Target: response regulator receiver protein from Natrialbaceae (possibly one domain of it): MSDPTYVGDILLIEDNPGDVRLTHEMFTEAGMYGTHYVANDGDDAVDFLHRRGDYGDAPRPNLILLDWYFPNTSGRTVLQAIKRDASLQHIPVVVLTGVLSEFHDLQSEQPGADAYVLKPIEPADLRRIVDEFSLGQELV

Starting binder, a nanobody, with residues in both chains numbered simply in order: QVQLQESGGGLVQAGGSLRLSCAASGNISSGDPMGWYRQAPGKEREFVAAITKDGDTYYADSVKGRFTISRDNAKNTVYLQMNSLKPEDTAVYYCASLMIPYWGQGTQVTVSS

Predicted starting complex, target first:
Amino acid sequence: MSDPTYVGDILLIEDNPGDVRLTHEMFTEAGMYGTHYVANDGDDAVDFLHRRGDYGDAPRPNLILLDWYFPNTSGRTVLQAIKRDASLQHIPVVVLTGVLSEFHDLQSEQPGADAYVLKPIEPADLRRIVDEFSLGQELV
Amino acid sequence: QVQLQESGGGLVQAGGSLRLSCAASGNISSGDPMGWYRQAPGKEREFVAAITKDGDTYYADSVKGRFTISRDNAKNTVYLQMNSLKPEDTAVYYCASLMIPYWGQGTQVTVSS
């Protein structure tokens, strides 16, 4: 049995409740512990990250999972808002997409995301991400 | 980090075949999704083929039926079999890791008419 890994505060930007639930389950299956925050659209995500409105006490997340498609605000707009802000640009952003063919378009974005994952995200993807970006601590 | 090394490029006559290889090293999972891209002089880099961790494949329309992507997870290597080559296939071919973007240095493929 793998030791649990603490990954801190996680912001999931996702409008589909089923995908939110599945993502939480995949963290659990991967043995990854943390506080999960959910933003259901891009404007809400930007408010969270800038601690606006009801988010005055919001933490800075250690990891952002960004579903590329959601209503009202494109994933591109959110990605740009994060990466063009000096106080946020260090936070790893993982873009989630439903189709493999979109990877080349996504990777042409400037600035780009730190990683790109085909949905549904799986425990192996999470372990790879945590390792690549040095996010985890073992809990004793 | 991850290093990607392409090989197998060269000069070939139209109608011929080449097999490109991409050896991956470093912190890359043998199951990470991988792809091939190409860039002709004066043009933007374009997608050629991808293979997922589950072995599903996807191809650009311009190469479908002629090119085959495959992988050998034991060798951490991805291949592109290119058949029925055309002068329009002339380009530098790049291997790429798709999850966390790493790029190889490229291998030149030249198809003479």
């Amino acid at each position: 049995m793998s030791d649990p890994t603490y990954v801190g505060d996680i912001l999931l930007i996702e409008d589909n409740p089923g995908d939110v639930r599945l993502t939480h389950e995949m963290f659990t299956e991967a043995g990854m512990y943390g506080t999960h925050y959910v933003a259901n659209d891009g404007d809400d995500a930007v408010d969270f990250l800038h601690r606006r409105g009801d988010y005055g006490d919001a933490p800075r997340p250690n990891l952002i999972l960004l579903d590329w498609y959601f209503p009202n605000t494109s994933g591109r707009t959110v990605l740009q808002a994060i990466k063009r802000d000096a106080s946020l640009q260090h936070i790893p952003v993982v873009v989630l997409t439903g189709v493999l063919s979109e990877f080349h378009d996504l990777q042409s974005e400037q600035p780009g995301a730190d990683a790109y994952v085909l949905k549904p995200i799986e425990p192996a993807d999470l372990r790879r991400i945590v390792d690549e970006f040095s996010l985890g601590q073992e809990l004793v | 980090q991850v290093q990607l090394q392409e090989s197998g490029g060269g000069l070939v006559q139209a109608g011929g075949s080449l097999r490109l290889s991409c050896a991956a090293s470093g912190n890359i999972s043998s199951g990470d999704p991988m792809g091939w891209y190409r860039q002709a002089p004066g043009k933007e880099r374009e997608f050629v083929a991808a293979i997922t961790k589950d072995g599903d494949t996807y191809y650009a329309d311009s190469v479908k039926g002629r090119f085959t992507i495959s992988r050998d997870n034991a060798k951490n290597t991805v291949y592109l079999q290119m058949n029925s080559l055309k002068p329009e296939d002339t380009a530098v071919y790049y291997c790429a890791s798709l999850m966390i973007p790493y790029w190889g240095q490229g291998t030149q493929v030249t198809v003479s008419s």

Every structure here is a computer model, and every shift in binding is a calculation, not a laboratory result.

## Y58F + P101Q

What happens when Y58 in CDR2 loses its hydroxyl (Y58F) and P101 in CDR3 becomes a polar glutamine (P101Q)? Computed binding stays about level, so the parent, meaning the best design so far, remains the starting nanobody. Y58 packs against the target's L100 and S101; F58 keeps both contacts and adds H104. P101 rests on the target's Y116, while Q101 hydrogen-bonds to Q107 instead. Since phenylalanine keeps the aromatic ring, the retained packing is unsurprising, but the contacts don't show why the additions bring no predicted gain.

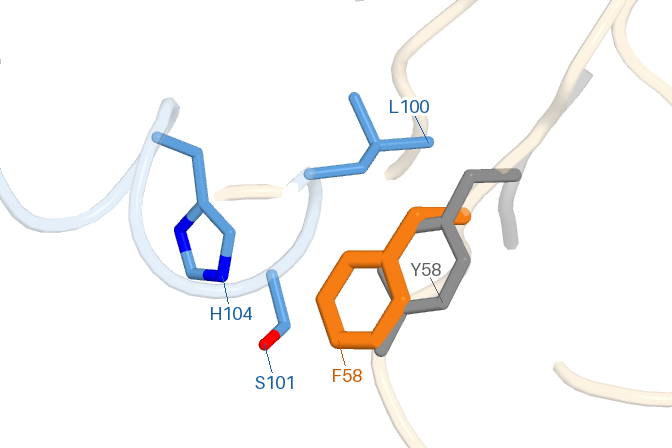
Close-up of Y58F near target residues L100, S101 and H104, with the old side chain in gray, the new one in orange and the target's residues in blue. In every panel, a dashed line is a polar contact in that particular model; some don't hold up in repeat predictions, and the text doesn't count them.

## S29Y + A50Y

Can two tyrosines, one replacing S29 in CDR1 and one replacing A50 in CDR2, find something to do? This pair ranks better than the parent and is carried forward. S29 makes only fleeting contact with the target's R128, and Y29 settles on nothing. Position 50 changes more: A50 has no steady partner, whereas the side chain of Y50 hydrogen-bonds to the backbone of the target's L100 and packs against F103 and H104. The contacts therefore point to A50Y, probably because tyrosine brings both an aromatic ring and a polar hydroxyl, though neither mutation is tested alone.

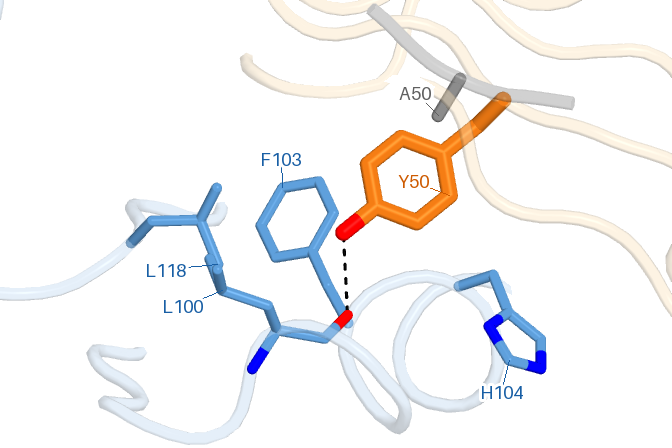
Close-up of A50Y with target residues L100, F103, H104 and L118.

## P101Q

The parent now carries Y29 and Y50. What does P101Q do here without Y58F beside it? It ranks better, and Q101 joins the parent. P101 only packs on the target's Y116. Q101 keeps that contact, and its side chain also packs on Q107 and hydrogen-bonds to both the backbone and the side chain of that residue. A polar, flexible glutamine plausibly suits a polar neighbor better than proline does. Whether Y58F held this mutation back in the first step, or the new parent simply suits it better, is unresolved.

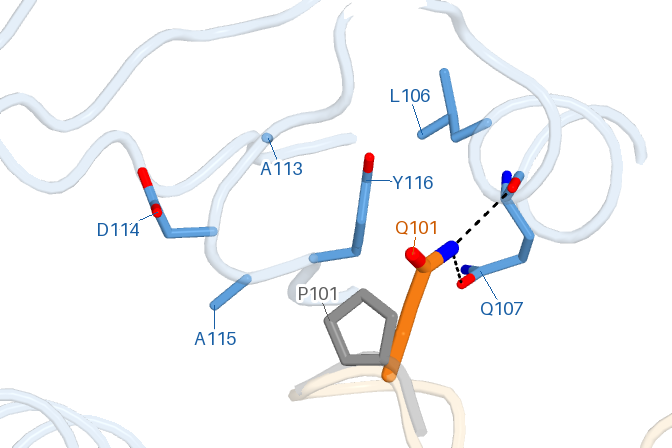
Close-up of P101Q with target residues L106, Q107, A113, D114, A115 and Y116.

## Y50A + L98G

How does the design fare when two side chains are cut back, Y50 to alanine in CDR2 and L98 to glycine in CDR3? The predicted loss is large, and the parent stays. In the parent, Y50 hydrogen-bonds to the backbone of the target's L100 and packs on L100, F103 and H104. L98 packs on F103 and Q107, and its own backbone hydrogen-bonds to Q107. With both mutations, the model can no longer place the binder reliably. Losing so much side-chain surface at once is a likely reason, but the pair can't say which loss matters more.

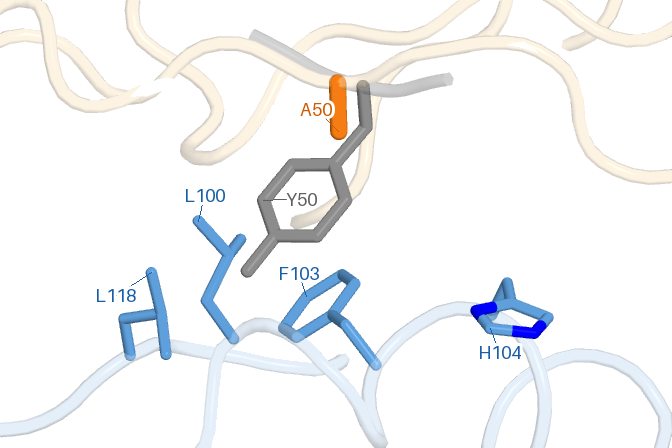
Close-up of Y50A with target residues L100, F103, H104 and L118.

## I28L + Y102G

What if I28 in CDR1 becomes leucine, a close relative, while Y102 in CDR3 shrinks to glycine? Computed binding drops sharply, and the parent is unchanged. I28 has only a glancing contact with the target's R128, while Y102 hydrogen-bonds to E132. No trustworthy arrangement emerges for the double mutant. Glycine has no side chain with which to replace tyrosine's bond, which makes Y102G the likelier cause, though I28L is not cleared on its own.

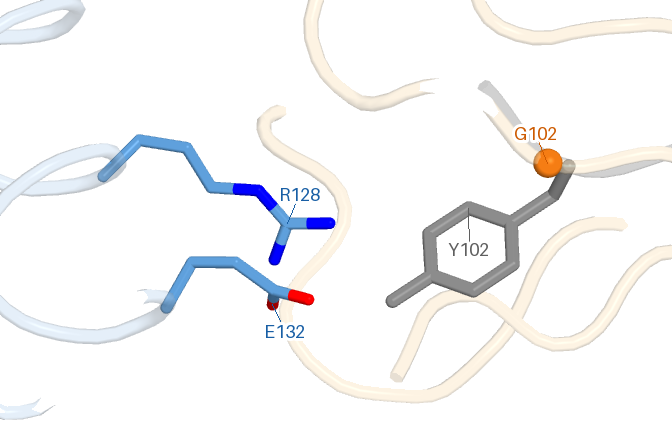
Close-up of Y102G with target residues R128 and E132.

## Y58W + L98E

Could CDR2 use a larger aromatic at position 58 (Y58W) while CDR3 takes a negative charge at position 98 (L98E)? The pair ranks far worse and is dropped. In the current parent, Y58 packs on the target's S101 and H104, and L98 covers F103 and Q107 while its backbone bonds to Q107. The mutant's position on the target is too uncertain to read new contacts. A charged glutamate is probably a poor stand-in for an oily side chain beside F103, but the tryptophan may contribute too.

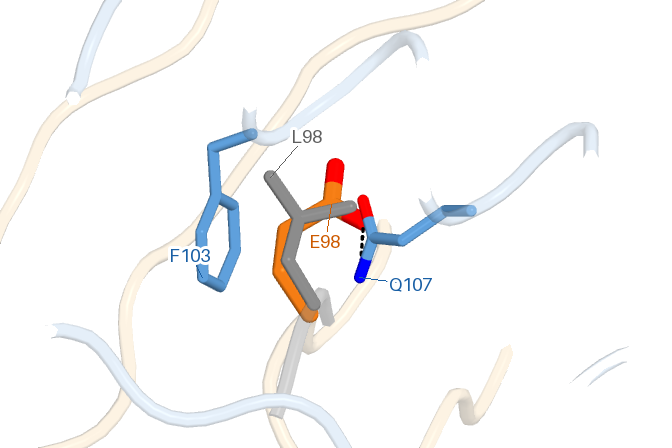
Close-up of L98E with target residues F103 and Q107.

## K53Y + L98V

Does CDR2 need its lysine at position 53, or will tyrosine do, with L98 trimmed to valine at the same time? Again there is a large predicted loss, and the parent holds. K53 forms a salt bridge with the target's E122; L98 has the same F103 and Q107 contacts as before. Neither can be followed into the mutant, because its modelled placement is unreliable. Tyrosine lacks lysine's positive charge, so it cannot rebuild the salt bridge, but the smaller valine might be just as much to blame.

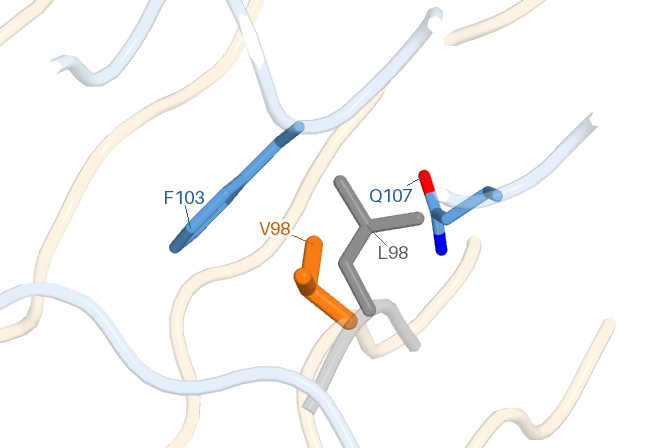
Close-up of L98V with target residues F103 and Q107.

## I100K

What does a positive charge do at position 100 of CDR3, where the parent has isoleucine? On its own, I100K sends computed binding far down, and the parent is kept. I100 packs on the target's A115, R128 and E132. Although lysine might in principle pair with E132, the model finds no dependable pose. The likely trouble is placing a charged side chain where an oily one packs, with the positive R128 close by. This is a single mutation, so the predicted loss belongs to it alone.

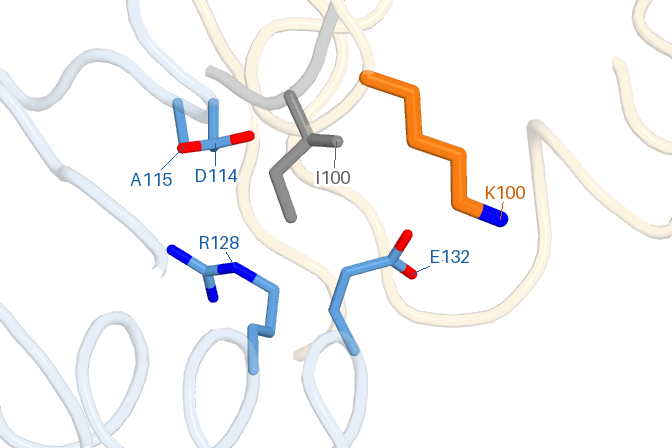
Close-up of I100K with target residues D114, A115, R128 and E132.

## T52I + L98I

Suppose T52 in CDR2 and L98 in CDR3 both become isoleucine: is that oily and similar enough? The prediction says no, by a wide margin, and the parent remains. This time the pose survives. T52 only grazes the target's L100 and L118, while I52 packs on L100. I98 still packs on F103 and Q107, but the backbone bond from position 98 to Q107 disappears, as does the one from Q101 to the backbone of Q107. Y50's bond moves from the backbone of L100 to that of H104. New hydrogen bonds also appear elsewhere, so the contacts don't fully explain so large a drop.

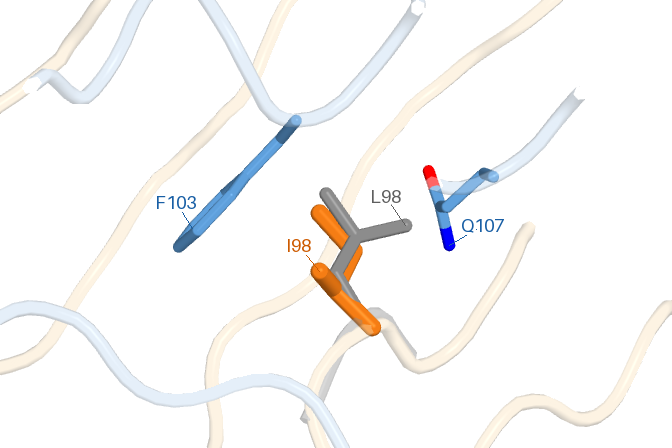
Close-up of L98I with target residues F103 and Q107.

## L98Y + I100L

Can CDR3 take an aromatic at position 98 (L98Y) alongside a subtle reshaping of position 100 (I100L)? The double mutant ranks far worse, leaving the parent in place. L98 packs on the target's F103 and Q107, and I100 on A115, R128 and E132; in the mutant, neither position can be located with confidence. Tyrosine is much bulkier than leucine, so crowding at position 98 is a reasonable suspicion. The pair alone doesn't settle it.

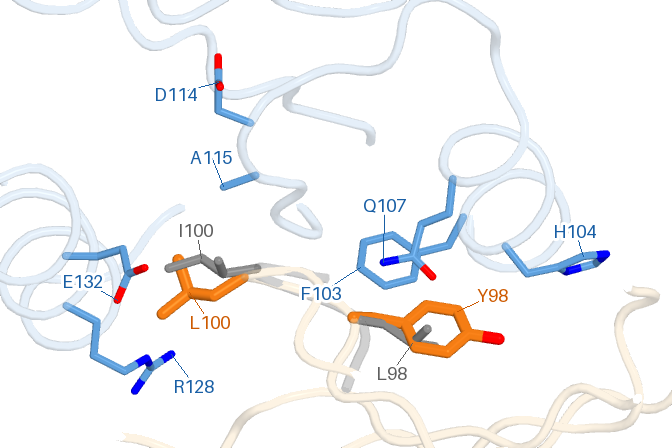
Close-up of L98Y and I100L with target residues F103, H104, Q107, D114, A115, R128 and E132.

## P33F + I100R

What about a larger ring in CDR1 (P33F) together with arginine at position 100 in CDR3 (I100R)? Another steep predicted loss follows, and neither mutation is kept. P33 packs on the target's F103, and I100 sits against A115, R128 and E132. The new model gives no credible placement. Arginine, like the lysine tried earlier, puts a positive charge near R128, which probably hurts; P33F could add to the damage, but is never separated from it.

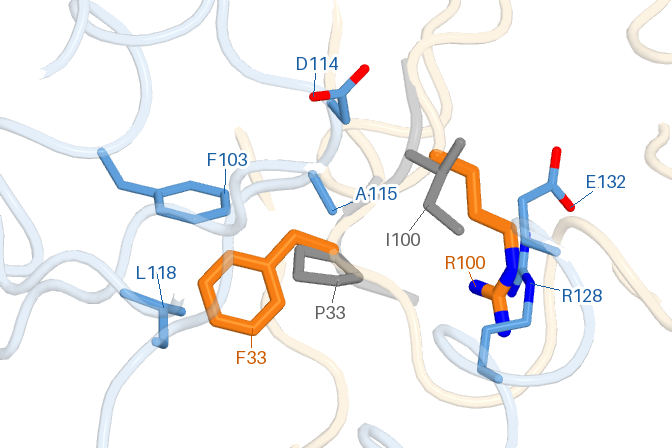
Close-up of P33F and I100R, with the variant laid onto the earlier design's pose, and target residues F103, D114, A115, L118, R128 and E132.

## T52Y + Q101Y

Would tyrosines at position 52 in CDR2 and position 101 in CDR3 offer more surface to the target? They rank far worse, and the parent carries on. T52 makes little contact, touching L100 and L118 lightly. Q101 does more, with hydrogen bonds to the backbone and side chain of the target's Q107 and packing on Q107 and Y116. None of this can be traced in the mutant, whose pose is unsettled. Two bulkier side chains may simply not fit, but which one causes the problem is unknown.

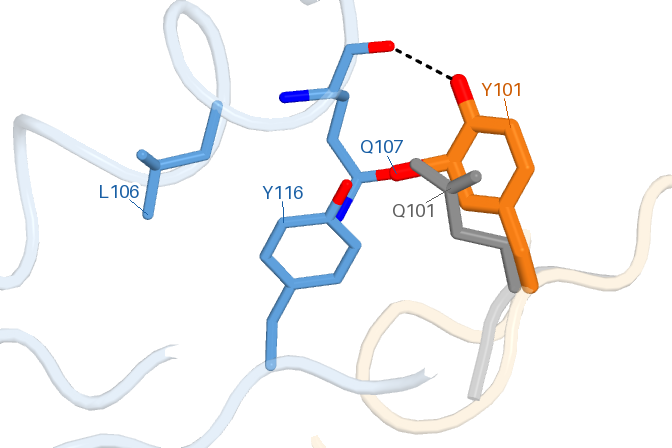
Close-up of Q101Y with target residues L106, Q107 and Y116.

## I100L

How does I100L behave without a partner? It makes no real difference to computed binding, so the parent keeps its isoleucine. The new leucine still packs on the target's A115 and E132, trading R128 for F133. That near-tie fits two oily side chains of the same size. The backbone bond from L98 to Q107 is lost here without a predicted penalty, so that bond alone doesn't decide the ranking. The result also shifts suspicion for the earlier failure of L98Y + I100L toward L98Y.

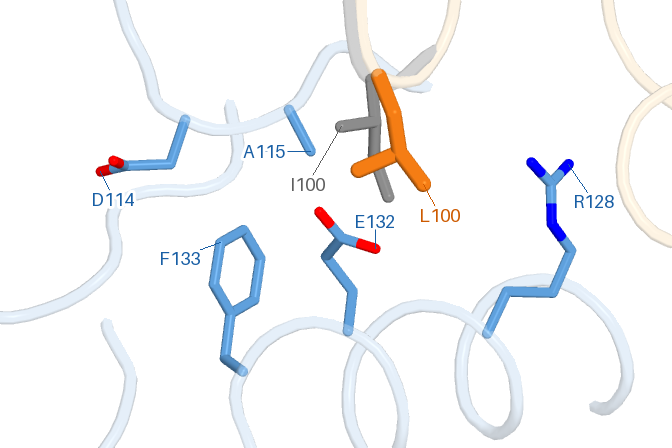
Close-up of I100L with target residues D114, A115, R128, E132 and F133.

## L98M + I100L

And if that same I100L comes with methionine at position 98 (L98M)? Now there is a predicted gain, and both mutations enter the parent. M98 keeps the packing on the target's F103 and Q107 and the backbone bond to Q107, and adds H104. The binder's L100 packs on A115, E132 and F133, as it does alone. Q101 loses its bond to the side chain of Q107 and its packing there. Because I100L alone is neutral, L98M seems to matter, perhaps through methionine's long, flexible, oily side chain, though it isn't tested without I100L.

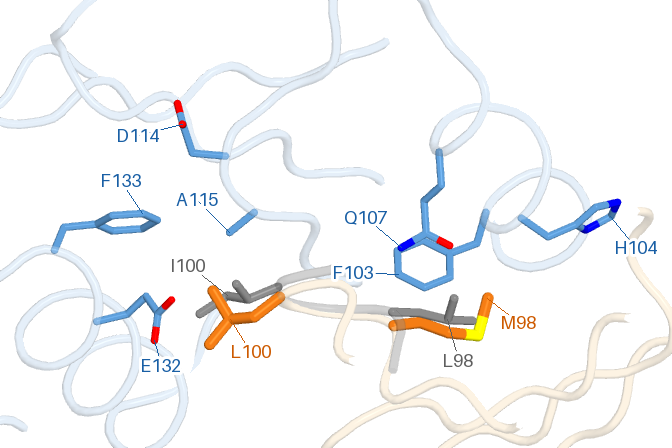
Close-up of I100L and L98M with target residues F103, H104, Q107, D114, A115, E132 and F133.

## K53H + Y58D

Can CDR2 swap its lysine for histidine (K53H) and its tyrosine for aspartate (Y58D)? Computed binding goes down, and the parent stands. K53's salt bridge with the target's E122 vanishes, and H53 finds no steady partner. Y58 packs on the target's L100 and S101; D58 keeps only L100. Nearby, Y50 loses its bond to the backbone of L100. Histidine is often uncharged, so it is a weaker match for E122, but the two mutations can't be separated.

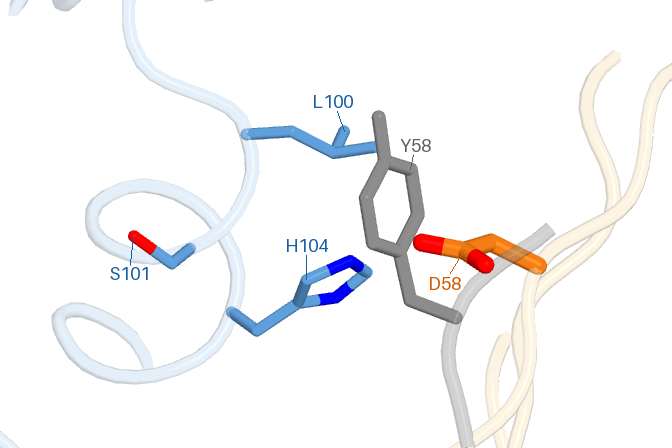
Close-up of Y58D with target residues L100, S101 and H104.

## The final design

The best design overall is the parent from L98M + I100L. It carries S29Y, A50Y, L98M, I100L and P101Q, and ranks far better than the starting nanobody.

Final binder: QVQLQESGGGLVQAGGSLRLSCAASGNIYSGDPMGWYRQAPGKEREFVAYITKDGDTYYADSVKGRFTISRDNAKNTVYLQMNSLKPEDTAVYYCASMMLQYWGQGTQVTVSS

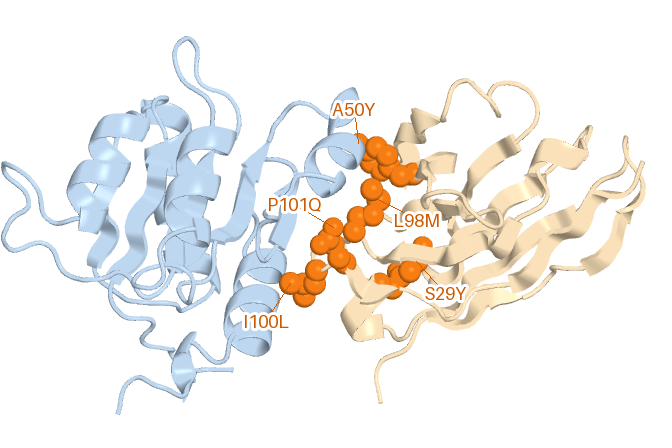
The whole final complex, with the target in pale blue, the binder in pale orange and the side chains that differ from the start as orange spheres.

## What this target wants from a binder

The predictions favor a CDR3 that is oily at positions 98 and 100 and polar at its edge. At 98, leucine and methionine serve well beside the target's F103 and Q107. Glycine, glutamate, valine, isoleucine and tyrosine all appear in failing pairs, so they look risky, with some doubt about each. At 100, isoleucine and leucine are interchangeable, while positive charge is best avoided: lysine fails alone, and arginine fails in a pair.

Glutamine suits 101, where it can reach Q107; tyrosine there is doubtful. Tyrosine at 102 bonds to E132, and the pair that removes it fails.

In CDR2, the predictions favor tyrosine at 50, an aromatic with a polar end, against L100 and F103. Lysine at 53 answers the acidic E122, and both pairs that replace it rank worse. Tyrosine at 58 is a sound default: phenylalanine appears in a neutral pair, tryptophan and aspartate in losing ones. Enlarging T52 has no support so far, though it is never tried alone.

Two contacts of the final design are never tested: D32's salt bridge with R128, and M99, which packs on V117, D125, R128 and I129. Leaving both alone is the cautious choice.